# Mutating a minibinder against S. pombe Pmp20

The target is peroxisomal membrane associated protein 20 (Pmp20) from Schizosaccharomyces pombe: MVAVGSTLPKVTLWENKPEEVVEFPSQGKFIIVGVPGAFTPPCSSQVPGYIANEKQFAAKGISGIYVVAVNDVFVTKAWKKSFDGGEQSGVHFVADWNGEFTKAFDAGFDASGLLGPLRSKRYAAVVENGKVVKVFIENEVTDVDISSADKVLSSL

The starting design is a 90-residue minibinder: MKIIIEVEIPDGFVYWLTVDSPERLEELLKELMRYIKKLGVDKIEVRVRADDPEKARELAELIVRIFKELGFTNIRVEIRGNEIRVTAEL

The site comprises the target's strand from V132 to I137, the following loop through I146, the N-terminal segment from M1 to G5, and helical residues K151 and S155. The binder's second strand pairs with the target strand through the backbones of binder V14 and W16. Binder F13 and Y15 cover the target's N-terminal segment, and binder K2 forms a salt bridge with target D145.

All structures and binding outcomes here are computed, not measured.

## Variant 1: L17F, Y35W

The predicted interaction with the target suffers greatly under L17F and Y35W. Beforehand, binder L17 on the second strand rests against target I137, while binder Y35 on the first helix has no stable contact. The variant cannot be placed reliably on the target, so no new contacts explain the loss. The starting design remains the running best.

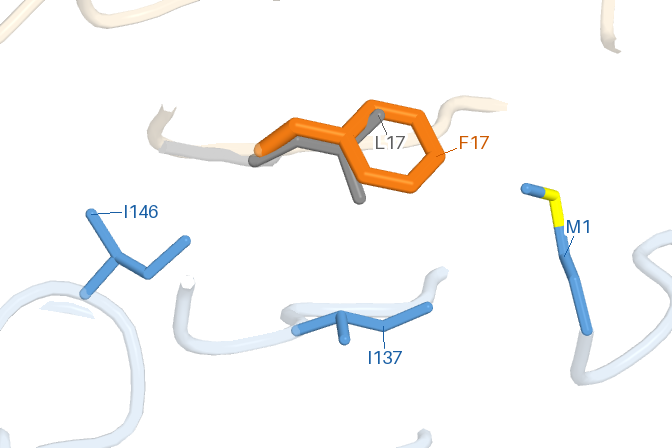
Binder L17F near target M1, I137 and I146, with the old side chain gray, the new one orange and target residues blue. Only one of the repeated predictions is pictured each time, with dashes for its possible hydrogen bonds; the discussion ignores those that don't recur across predictions.

## Variant 2: W16F

There is reason to expect that W16F makes binding stronger. On the binder's second strand, phenylalanine keeps tryptophan's contacts with target K134, F136 and S155 and its backbone hydrogen bonds to V135 and I137. It also reaches target I146, and binder D20 gains a hydrogen bond to target N139. The smaller ring may settle more easily between the target's strand and helix. This becomes the running best.

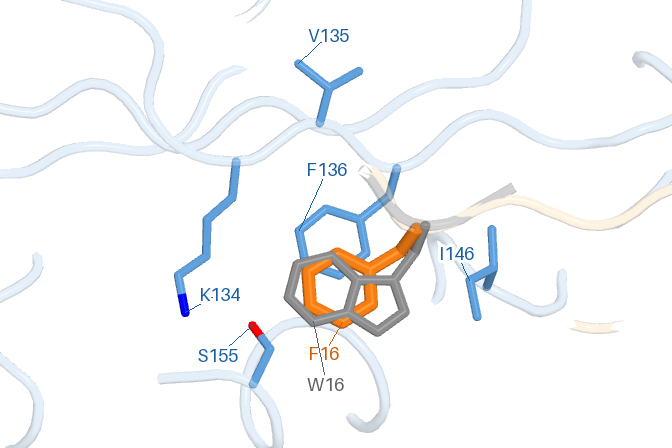
Binder W16F with target K134, V135, F136, I146 and S155.

## Variant 3: I4Y, L17F, L39W

The computed effect of I4Y, L17F and L39W on binding is roughly null. On the binder's first strand, Y4 hydrogen-bonds to target D145 and touches I146, where I4 had no lasting partner. Binder F17 adds target M1 to its I137 contact. In the binder's helix, L39 only grazed target V4, whereas W39 meets A3 and V4 and bonds to the V4 backbone. Binder Y35 loses the contact with target A3 that it has in the running best, perhaps offsetting these gains. Nothing is carried forward.

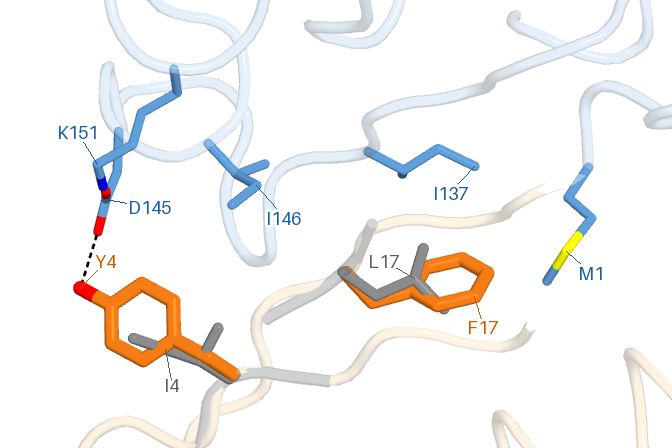
Binder L17F and I4Y with target M1, I137, D145, I146 and K151.

## Variant 4: E6R, L17F, L39F

With E6R, L17F and L39F, the modelled interaction suffers badly. Binder position 6, on the first strand, makes no stable contact before or after. Binder F17 again spans target M1 and I137, while F39 gives up leucine's faint touch on target V4. Binder F16 loses target K134, but binder R24 gains a salt bridge to target E140. These mixed changes do not readily explain so large a drop, and the variant is discarded.

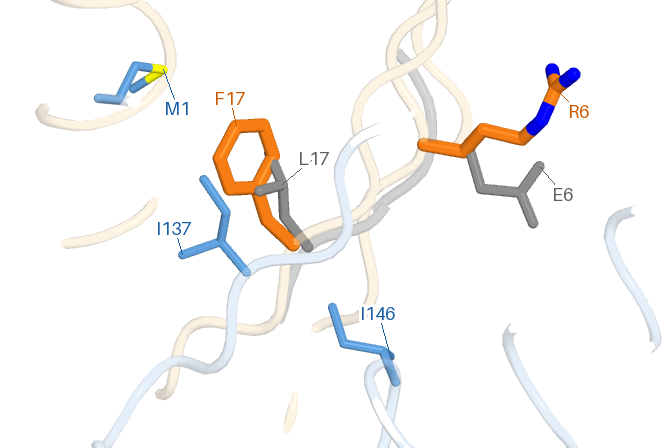
Binder L17F and E6R with target M1, I137 and I146.

## Variant 5: F13Y, L17F, T18V

F13Y, L17F and T18V, all on the second strand, are expected to make binding neither stronger nor weaker. Binder Y13 covers target V4, G5, V132 and V133 just as phenylalanine did, and F17 adds target M1. Lacking threonine's hydroxyl, binder V18 loses the hydrogen bond to the target's N139 backbone and lies against D145 and I146. Binder R24 now bonds to that backbone, which may compensate. The running best is unchanged.

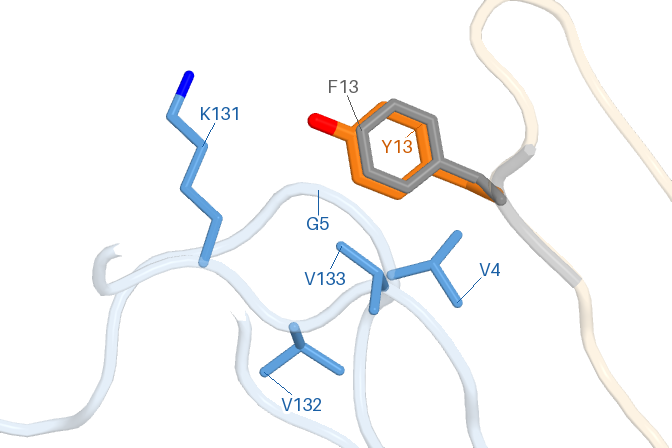
Binder F13Y with target V4, G5, K131, V132 and V133.

## Variant 6: V14I, L17F, L39R

V14I, L17F and L39R have essentially no net effect on predicted binding. Binder I14 retains valine's backbone hydrogen bonds to target V133 and V135. Binder F17 adds target M1, and the long R39 side chain reaches the target's V4 backbone. Possibly cancelling this, binder F13 loses target V132 and binder K2 approaches the similarly charged target K151. Variant 2 stays the running best.

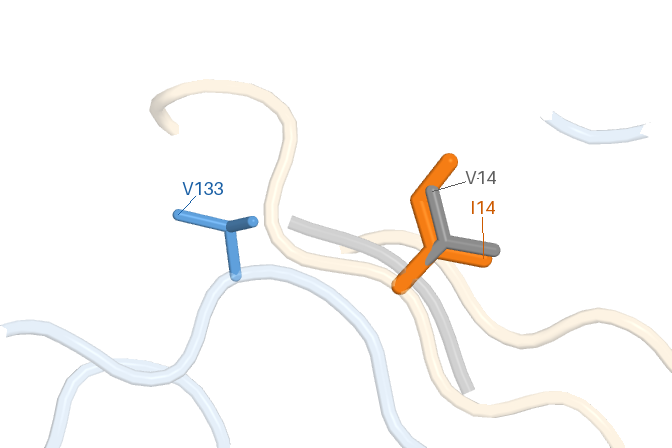
Binder V14I beside target V133.

## Variant 7: L17F, E31M

The predicted interaction suffers with L17F and E31M. In the binder's helix, M31 lies against target M1, which glutamate only brushed. Binder F17 touches M1 too, and binder R24 bonds to target N139 and E140. The added contacts do not explain the decline, and neither mutation is kept.

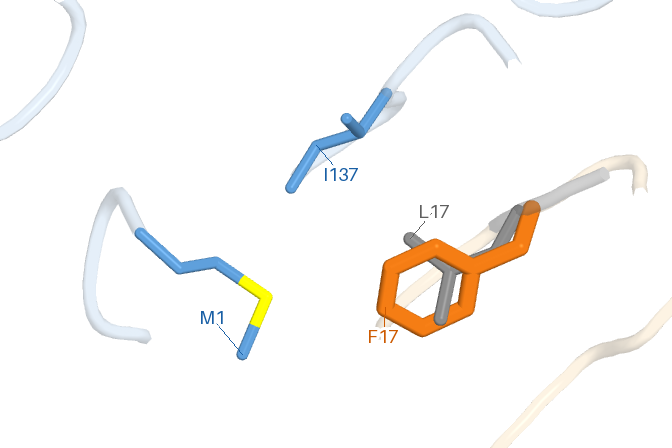
Binder L17F with target M1 and I137.

## Variant 8: V14I

There is reason to expect that V14I alone makes binding slightly stronger. The backbone hydrogen bonds to target V133 and V135 persist and nothing new appears, so the contacts leave this small gain unexplained. Both side chains are beta-branched, a shape that suits strands. The running best now carries W16F and V14I.

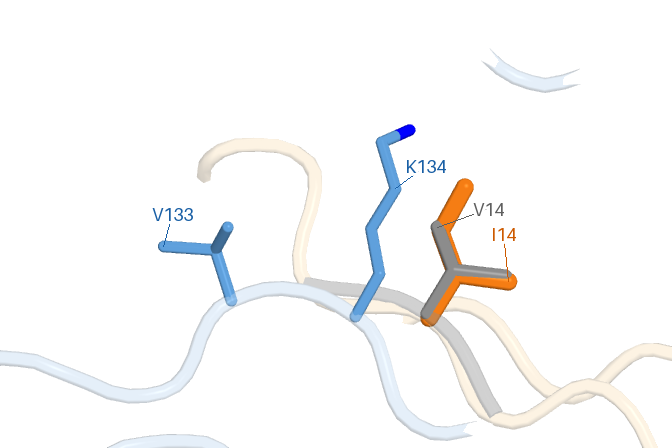
Binder V14I with target V133 and K134.

## Variant 9: L17F, L28M

The computed effect of L17F and L28M is slightly unfavorable. M28, in the binder's helix, contacts target M1 as leucine did, and binder F17 joins it. Binder L32 loses target M1, and binder Y15 loses its hydrogen bond to the target's V2 backbone. Contact with target A3 passes from binder Y35 to Y15. Packing around the target's N-terminus seems rearranged more than improved, and variant 8 remains the running best.

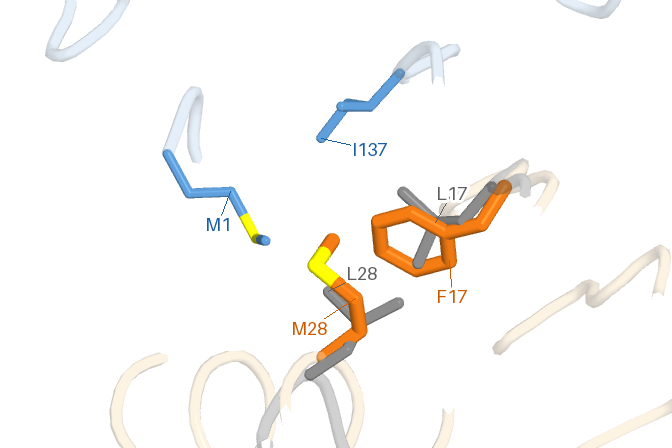
Binder L17F and L28M with target M1 and I137.

## Variant 10: F16G, L17I, V19H, D20H

The modelled interaction suffers severely under F16G, L17I, V19H and D20H. Previously, binder F16 and L17 lay along the target strand, V19 skimmed target N139, and D20 hydrogen-bonded to it. Now no dependable binding arrangement emerges. Glycine removes the ring and makes the pairing strand more flexible, a plausible cause that cannot be separated from the other mutations. None is kept.

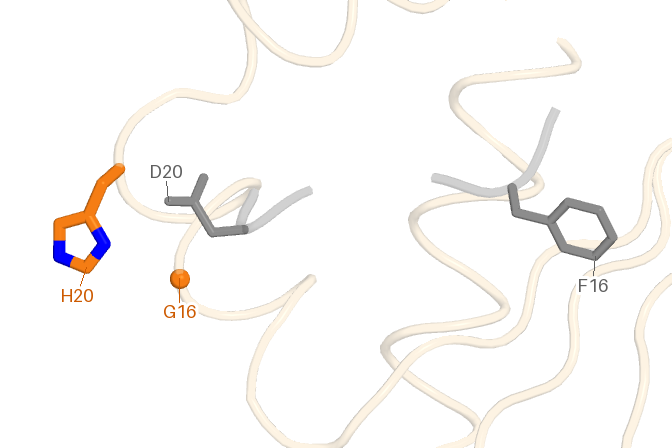
Binder F16G and D20H, with the old binder laid onto the new pose and no target residue close enough to draw.

## Variant 11: I4Y, I14V, L17F, L28M

I4Y, I14V, L17F and L28M together are expected to make binding stronger. Binder Y4 lies against target D145 and hydrogen-bonds to it, which isoleucine's side chain cannot do. Binder V14 preserves the strand pairing, M28 keeps target M1, and F17 here touches only target I137. The design differs from variant 9 at just positions 4 and 14, making tyrosine a plausible contributor, though it is not isolated. This becomes the running best, with position 14 back to valine.

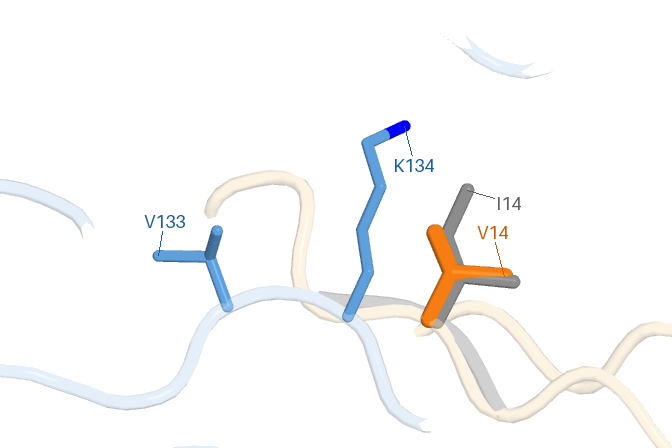
Binder I14V with target V133 and K134.

## Variant 12: Y4I, M28L, L39W

The predicted effect of Y4I, M28L and L39W is strongly unfavorable. Binder I4 loses target D145 and only skims I146, while L28 scarcely reaches target M1. Binder W39 covers target A3 and V4, and binder Y35 loses A3, as in variant 3. Tryptophan may be displacing a neighbor while other contacts loosen. The running best holds.

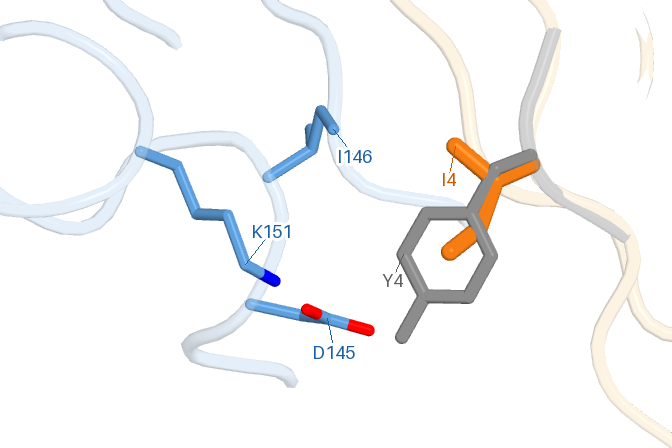
Binder Y4I with target D145, I146 and K151.

## Variant 13: Y15W, M28L

The computed interaction suffers with Y15W and M28L. Binder W15 keeps target A3 and V4 but loses M1 and V135, and its hydrogen bond moves from the target's V4 backbone to V2. Binder L28 has little hold on target M1, and binder F16 loses target I146 and S155. The bulkier ring may shift the pairing strand, although M28L could contribute. Both mutations are dropped.

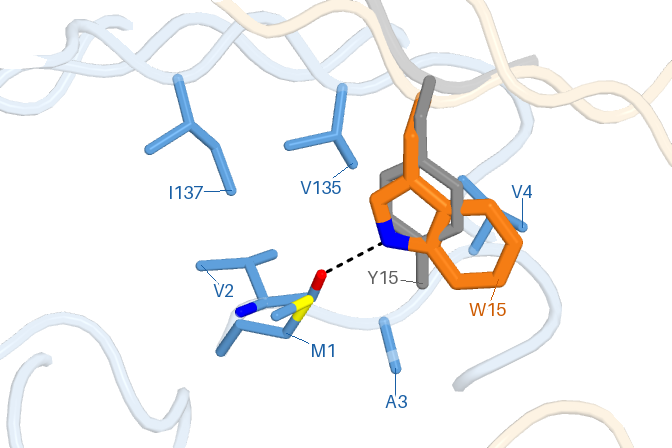
Binder Y15W with target M1, V2, A3, V4, V135 and I137.

## Variant 14: Y4E, F17L, M28L

There is reason to expect that Y4E, F17L and M28L leave binding about as strong as before. Binder E4 replaces the hydrogen bond to target D145 with a nearby like charge. Binder L17 and L28 maintain contact with target I137 and M1, respectively. The contacts do not explain this tolerance, which suggests that the tyrosine's hydrogen bond is dispensable here. The running best is unchanged.

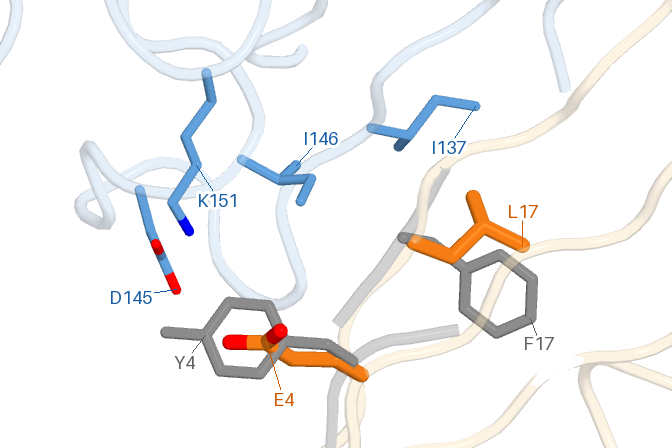
Binder Y4E and F17L with target I137, D145, I146 and K151.

## The resulting design

The overall best is variant 11, which carries I4Y, W16F, L17F and L28M: MKIYIEVEIPDGFVYFFTVDSPERLEEMLKELMRYIKKLGVDKIEVRVRADDPEKARELAELIVRIFKELGFTNIRVEIRGNEIRVTAEL

It is predicted to bind far better than the starting design, and its interface is modelled with confidence.

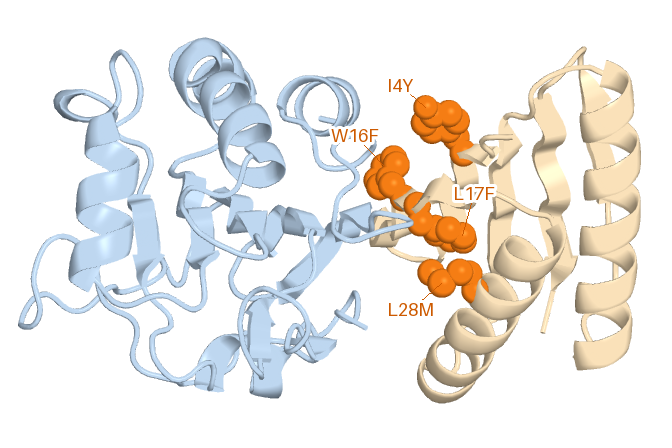
The final complex, with the target pale blue, the binder pale orange and side chains that differ from the start as orange spheres.

## What this target wants

The predictions favor a binder strand paired with target V133 to I137 through the backbones of binder positions 14 and 16. Position 14 accepts valine or isoleucine. At 16, phenylalanine in place of tryptophan is the clearest gain from a single mutation. The target's N-terminal segment is covered by phenylalanine or tyrosine at binder 13, tyrosine at 15 and 35, and methionine or leucine at 28.

Near target D145, the best design places binder K2 and Y4, although a variant with glutamate at 4 fares similarly. Leucine or phenylalanine at binder 17 covers target I137, with no demonstrated advantage for the ring.

The predictions disfavor variants with glycine at binder 16, tryptophan at 15 or 35, arginine at 6 or methionine at 31, though each appears only alongside other mutations. No variant with a larger residue at binder 39 improves on the running best, and extra contacts with target M1 do not by themselves signal stronger predicted binding.